Client: A tryptophan sits on a strand in the middle of the site I'm interested in, on the ribosomal silencing factor RsfS from Actinomycetota. My binder is a nanobody, numbered sequentially along the chain rather than by an antibody scheme.

Target: MKSQWIELALQAINDKLGEETSVVDVGDVIGITDHFVITCGRNTRQVRAIVEEIEDAIKKGTGPSPRRIEGLTDFKWVLMDYGDFVVHVFDLKEHEHYQLDKLWSDAPTEKIV

Starting nanobody: EVQLVESGGGLVQPGGSLRLSCAASGFKFAIYAMSWVRQAPGKGLEWVATIYDFLNIIDYVDSVKGRFTISRDNAKKSLYLQMNSLRAEDTAVYYCARSIGRHITNMYRGQGTLVTVSS

In silico complex, binder last:
């Protein structure tokens, strides 16, 4: 069900101490991508580190490059579009602002430590 | 190529209502956050609202809360802004934007639609 690239992304997030990490199954709702991976860095510097590590880990695992990355000018909310899945990396302030601990109730959600 | 085309602007009296629409093409609309931003005469861009329904994000600038409603139809690749209880200070060119959040960076936007609130 989950792409093997998601597991590499989750390991990269863990290696860079990402917090509030969730995997949301959106395939039945969106129909064009299967999962969102959501995580949080404590500050914008950590958000940058998480984003770079995800990209590096998937590339080293011979996985794809992102089709698009948005949010690279200020690292408050970064979107990494991998096609079959999308990674969202928020700094702590944005995560709290959007109350992301109360994720979409209509989609199965797996919370990661 | 990304295209965003706004419509629905016009002249309206204070207290009135307008519904803005945005037709999107050239990208996978459903997986991106979408926003409305506006530019009042002689002012900079101001973020108005953001919607990203699969993360339960619906957010507004304080000055429009309770008056404006952002919505989207992913099947029609359309974004909407229902504007009620309009005030003179809402006069602006309104832009549909593919923008990540309220901090209006790295955005693609259309040509805009003018909303004038005047007696």
């Amino acid at each position: 069900m989950k792409s093997q690239w998601i597991e590499l992304a989750l390991q990269a997030i863990n290696d860079k101490l990402g917090e509030e990490t969730s995997v949301v199954d959106v395939g039945d709702v969106i129909g064009i991508t299967d999962h969102f991976v959501i995580t949080c860095g404590r500050n914008t510097r950590q958000v940058r580190a998480i984003v770079e590590e995800i990209e590096d880990a998937i590339k080293k695992g011979t996985g794809p490059s992102p089709r698009r990355i948005e949010g690279l000018t200020d690292f408050k909310w970064v979107l990494m579009d991998y096609g079959d899945f999308v990674v969202h990396v928020f700094d702590l302030k944005e995560h709290e602002h959007y109350q992301l601990d109360k994720l979409w109730s209509d989609a199965p959600t797996e919370k990661i430590v | 190529e990304v295209q965003l085309v706004e419509s629905g602007g016009g002249l309206v009296q204070p207290g009135g209502s307008l519904r803005l629409s945005c037709a999107a093409s050239g990208f996978k609309f459903a997986i991106y956050a979408m926003s409305w931003v506006r530019q009042a005469p002689g002012k900079g861009l101001e973020w108005v609202a953001t919607i990203y329904d699969f993360l339960n994000i619906i957010d507004y600038v304080d000055s429009v809360k309770g008056r404006f409603t952002i919505s989207r139809d992913n099947a029609k690749k359309s974004l909407y802004l229902q504007m009620n209880s309009l005030r003179a200070e809402d006069t602006a060119v309104y832009y549909c934007a593919r923008s990540i959040g309220r901090h209006i960076t790295n955005m693609y936007r259309g040509q805009g639609t003018l909303v004038t609130v005047s007696s």

Consultant: That is the target's Trp77. Phe36, Leu79 and His88 share its strand surface, with Arg68 and Glu70 to one side and a helix carrying Glu94, His97 and Tyr98 to another. Every structure and outcome here is computed rather than measured. Each step mutates the best design so far and is compared with it.

Client: Give me a call on Y52I with H103D: keep, cut, or indifferent?

Consultant: Cut; predicted binding worsens greatly. The binder's Tyr52, in CDR2, lies against the target's Phe36 and Trp77 and hydrogen-bonds to His88. Its His103, in CDR3, touches the target's Lys76 and hydrogen-bonds to Glu94. The variant has no reliable modelled placement, so I can only infer causes: isoleucine lacks the ring and hydroxyl, and aspartate may repel Glu94.

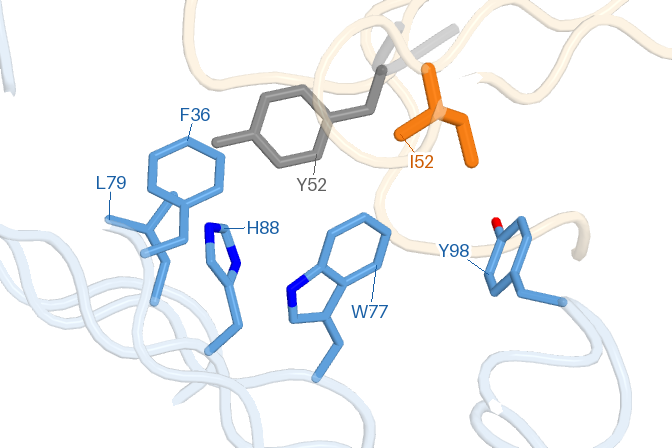
Y52I, with the old side chain gray, the new one orange, and target residues including Phe36, Trp77 and His88 blue. Here and below, any dashes link polar atoms that lie close in one sampled model; the text follows the consensus of the predictions, so the two can differ.

Client: Briefly: I100R with T105P, and binding?

Consultant: The pair is predicted to impair it severely. In CDR3, Ile100 rests on the target's Trp77 and Leu79, while Thr105 only grazes its Thr73 and Asp74. Arginine would bring charge onto a greasy patch, and proline could distort the loop. Either might be responsible.

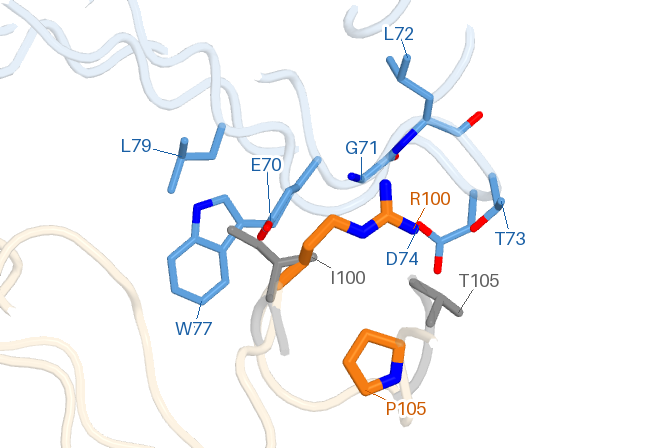
I100R and T105P, laid onto the earlier pose near the target's Thr73, Asp74, Trp77 and Leu79.

Client: What does R102S do to affinity?

Consultant: Predicted affinity drops, though less steeply than with those pairs. Arg102 in CDR3 forms a salt bridge with the target's Glu94 and hydrogen-bonds to its His97. Serine is uncharged and probably too short to reach either.

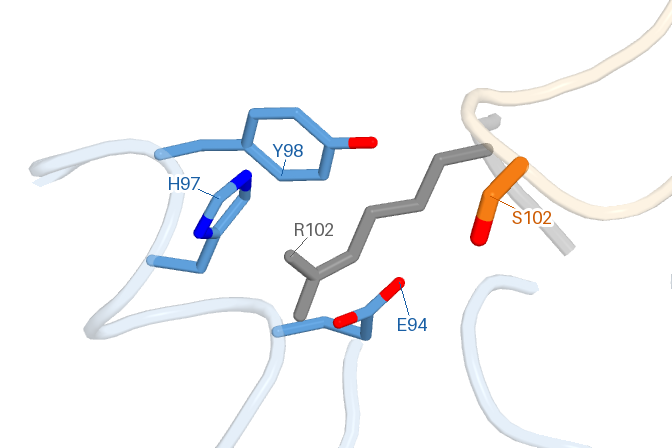
R102S, superimposed on the earlier pose beside the target's Glu94, His97 and Tyr98.

Client: Does the variant with K28N and Y52I bind less or more avidly than the best design so far?

Consultant: Far less avidly, by prediction. Lys28 in CDR1 touches the target's Ile32 and sits near its similarly charged Arg67. Asparagine should ease that repulsion, yet the pair loses. Both variants containing Y52I fare badly, which casts suspicion on losing the tyrosine, although neither isolates it.

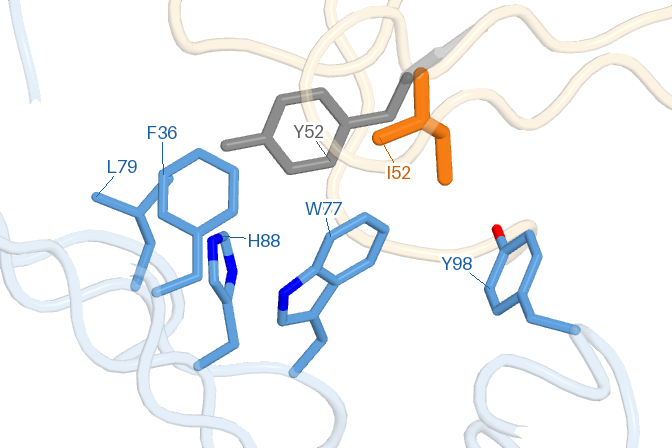
Y52I among the target's Phe36, Trp77, Leu79, His88 and Tyr98.

Client: Is L55V with R102S good or bad news for binding?

Consultant: Very bad news, the predictions say. Leu55 in CDR2 nestles among the target's Phe36, Ile38, His88 and Phe90. Since R102S alone costs less, the shorter valine probably adds a packing defect to the missing salt bridge.

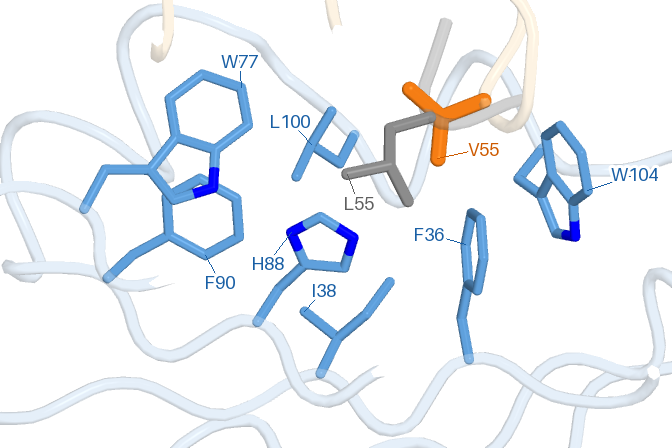
L55V beside the target's Phe36, Ile38, His88 and Phe90.

Client: Your call on K28F with N106H: keep, cut, or indifferent?

Consultant: Cut; computed binding is much weaker. The binder's Lys28 lies against the target's Ile32, and Asn106 in CDR3 against the target's Thr73. Both replacements are rings that may fit poorly there, but without a dependable bound structure, the contacts don't explain the loss.

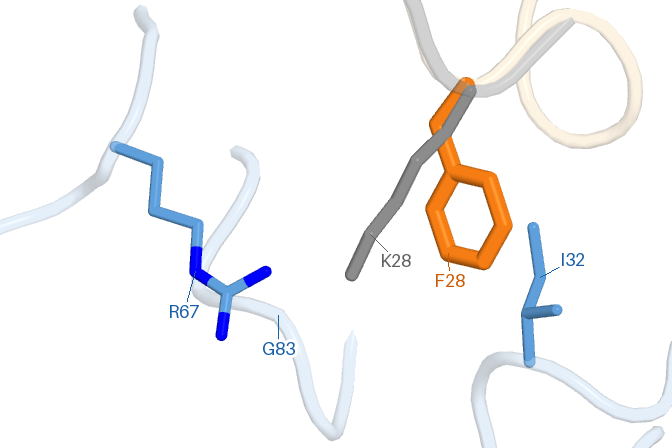
K28F, laid onto the earlier pose near the target's Ile32, Arg67 and Gly83.

Client: In short, I57R and binding?

Consultant: It sharply impairs predicted binding. Ile57 in CDR2 sits against the target's Trp77, Tyr98 and Leu100. That aromatic and aliphatic surface suits a compact hydrophobic residue, and presumably offers little to repay stripping water from a charged arginine.

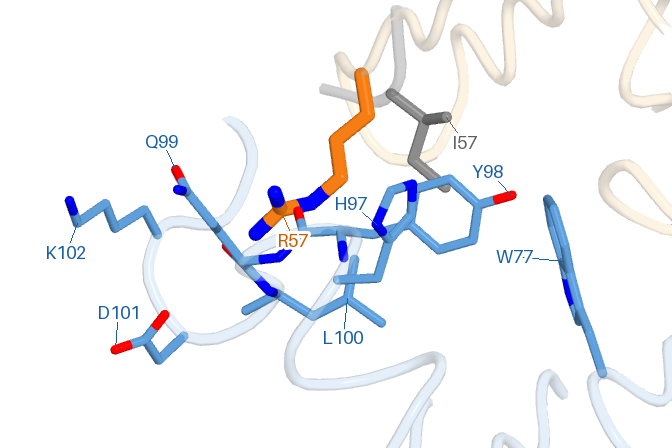
I57R, overlaid on the earlier pose with the target's Trp77, Tyr98 and Leu100.

Client: How does affinity respond to D59T?

Consultant: It is expected to drop a long way. Asp59 in CDR2 hydrogen-bonds to the target's His97 and touches its Tyr98. Threonine can form hydrogen bonds too, so the carboxylate's reach or charge seems to matter.

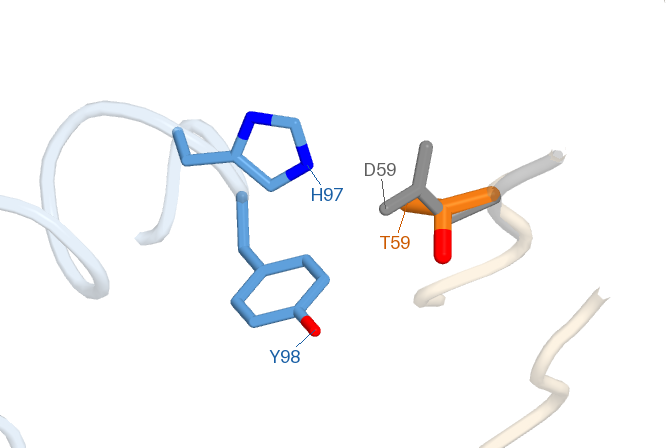
D59T, placed on the earlier pose beside the target's His97 and Tyr98.

Client: Would the Y108D variant bind less or more avidly?

Consultant: Much less avidly, as modelled. Tyr108, at the end of CDR3, has no consistent contact with the target in this design, so the contacts offer no explanation.

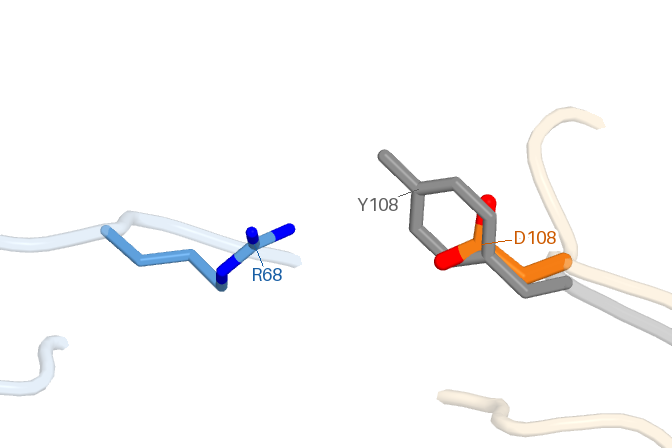
Y108D with the target's Arg68.

Client: And Y108Q: good news or bad?

Consultant: Bad news, with another large fall in predicted binding. Glutamine is neutral, so aspartate's charge cannot explain both results. Perhaps the binder's tyrosine supports the shape of CDR3, but that is conjecture.

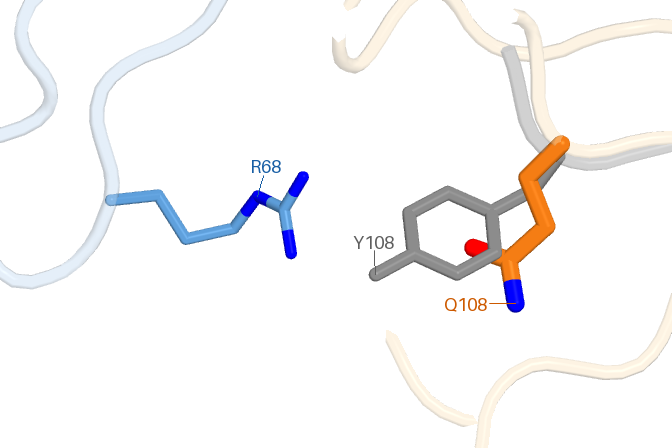
Y108Q, laid onto the earlier pose near the target's Arg68.

Client: Keep, cut, or indifferent on L55V alone?

Consultant: Cut; predicted binding worsens greatly even with the binder's Arg102 intact. Valine is still hydrophobic, but it is one carbon shorter and branches closer to the backbone. It probably cannot reach as far toward the target's Ile38 and Phe90.

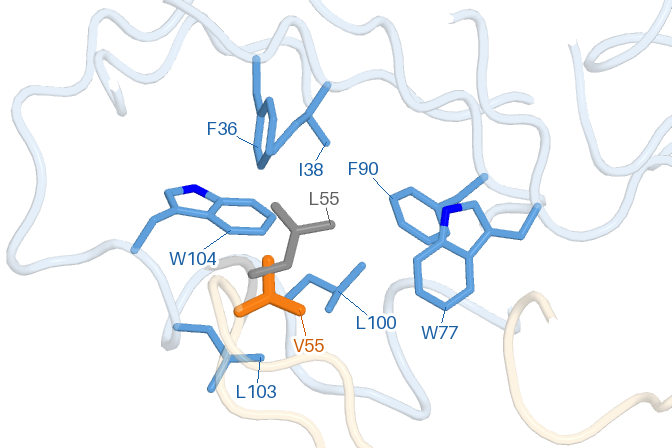
L55V facing the target's Phe36, Ile38, Trp77 and Phe90.

Client: Briefly: L55G and binding?

Consultant: It impairs modelled binding heavily. Glycine removes the side chain that meets the target's Phe36, Ile38, His88 and Phe90, and makes the backbone more flexible. Taken with the valine result, this suggests the hollow needs filling. The starting nanobody remains the best design so far.

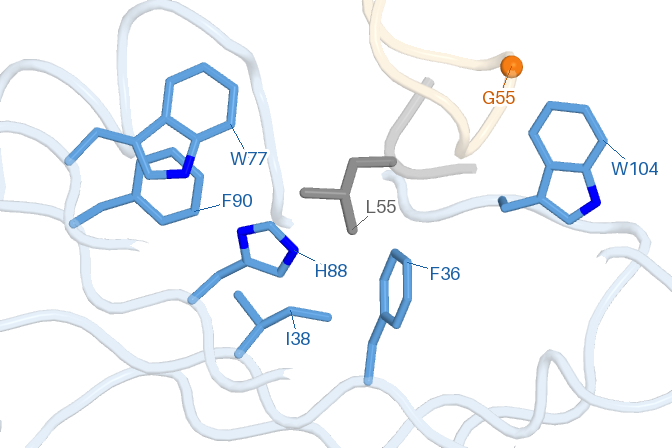
L55G, superimposed on the earlier pose among the target's Phe36, Ile38, His88 and Phe90.

Client: What does I100V do to affinity?

Consultant: Predicted affinity improves, and the mutation carries forward. The binder's Ile100 touches the target's Trp77 and Leu79, whereas valine touches Trp77 and Glu70. A smaller branched side chain may let CDR3 settle more comfortably while keeping a nonpolar surface against the tryptophan.

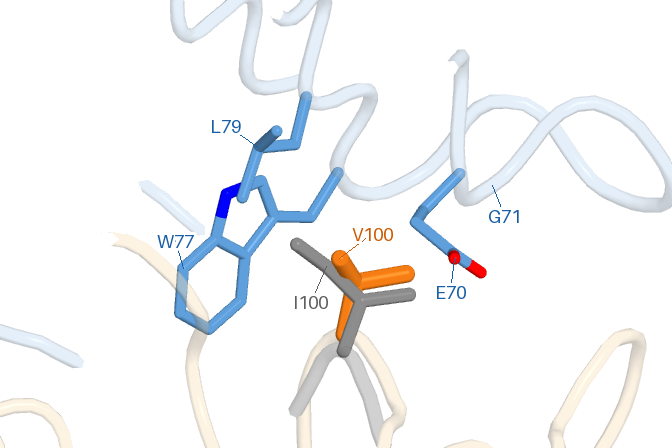
I100V beside the target's Glu70, Gly71, Trp77 and Leu79.

Client: With F54V added, does that design bind less or more avidly?

Consultant: More avidly, by prediction, so F54V stays too. Phe54 in CDR2 contacts the target's Val29, Ile30 and Phe36, and valine retains the latter two. Elsewhere, the binder's Asn106 gains contact with the target's Gly71 and hydrogen bonds to its Thr73, including the backbone. Removing the bulky ring may allow the whole nanobody to seat differently.

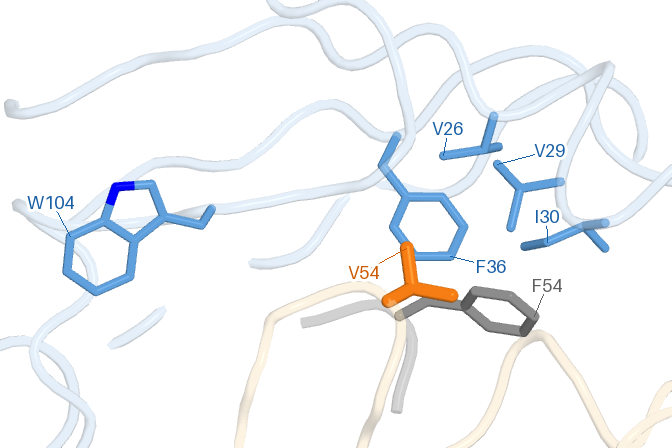
F54V near the target's Val26, Val29, Ile30 and Phe36.

Client: Is A33P with H103N good or bad news for binding?

Consultant: Good news: computed binding improves, and both join the best design so far. In CDR1, Ala33 touches only the target's Trp77, while proline also reaches Leu79. In CDR3, His103 contacts the target's Lys76 and hydrogen-bonds to Glu94, while asparagine hydrogen-bonds to Thr73 and Asp74 instead.

The binder's Arg98 also comes to rest against the target's Glu70, and its Tyr108 against the target's Arg68. Some contacts go, including the hydrogen bond from the binder's Arg102 to the target's His97. Both the added packing and the new polar partners could help, and I can't credit either mutation alone.

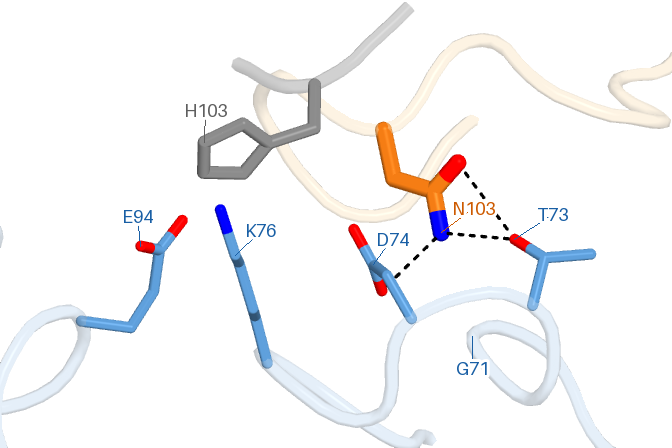
H103N with the target's Thr73, Asp74, Lys76 and Glu94.

Client: Give me a call on R98Y: keep, cut, or indifferent?

Consultant: Cut; predicted binding worsens greatly. Arg98 in CDR3 forms a salt bridge with the target's Glu70, despite lying near its positive Arg68. Tyrosine still touches Glu70 but cannot pair with its charge. The binder also loses contacts from Tyr32 and Pro33 to the target's Glu70 and Leu79, respectively, and the hydrogen bond from Asn103 to the target's Thr73. The salt bridge appears to be worth more than relief from the repulsion.

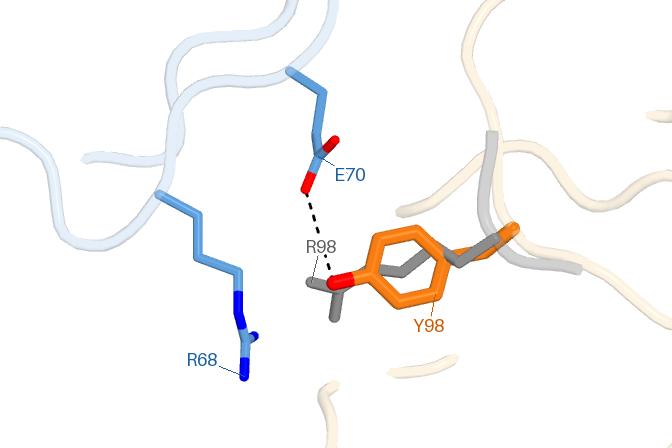
R98Y beside the target's Arg68 and Glu70.

Client: Which design ranks highest overall?

Consultant: The one carrying A33P, F54V, I100V and H103N. Its predicted binding is far better than the starting nanobody's, and its interface is modelled with confidence.

Its sequence: EVQLVESGGGLVQPGGSLRLSCAASGFKFAIYPMSWVRQAPGKGLEWVATIYDVLNIIDYVDSVKGRFTISRDNAKKSLYLQMNSLRAEDTAVYYCARSVGRNITNMYRGQGTLVTVSS

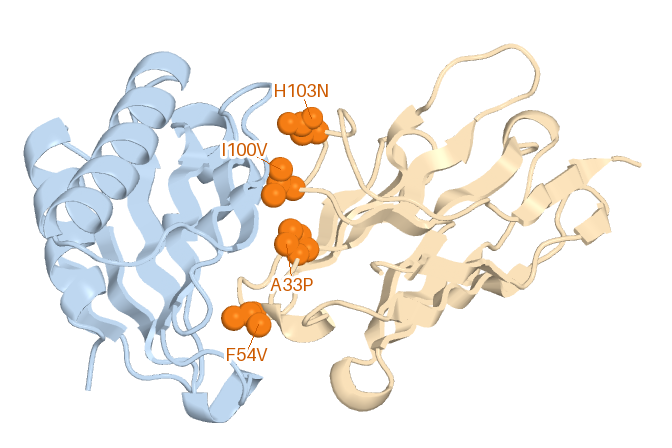
The whole final complex, with the target pale blue, the binder pale orange, and side chains that differ from the start as orange spheres.

Client: So what does this target want from a binder?

Consultant: The predictions favor a closely fitted hydrophobic cover over the target's Trp77, Leu79 and Phe36. On the binder, that means leucine's reach at 55, a nonpolar residue such as isoleucine at 57, and the smaller valine at 54 and 100. Size has to be judged position by position, since trimming to valine helps at 54 and hurts next door. The binder's aromatic Tyr52 and compact Pro33 complete the cover, though their evidence comes only from paired mutations.

Around that core, the predictions favor matched polar partners: the binder's Arg98, Arg102 and Asp59 facing the target's Glu70, Glu94 and His97, respectively. The binder's Asn103, hydrogen-bonded to the target's Thr73 and Asp74, may contribute too. They argue against shortening the binder's Leu55, putting arginine at 57, giving up either salt bridge, or swapping Tyr108 for a smaller polar residue, even when it appears to make no steady contact.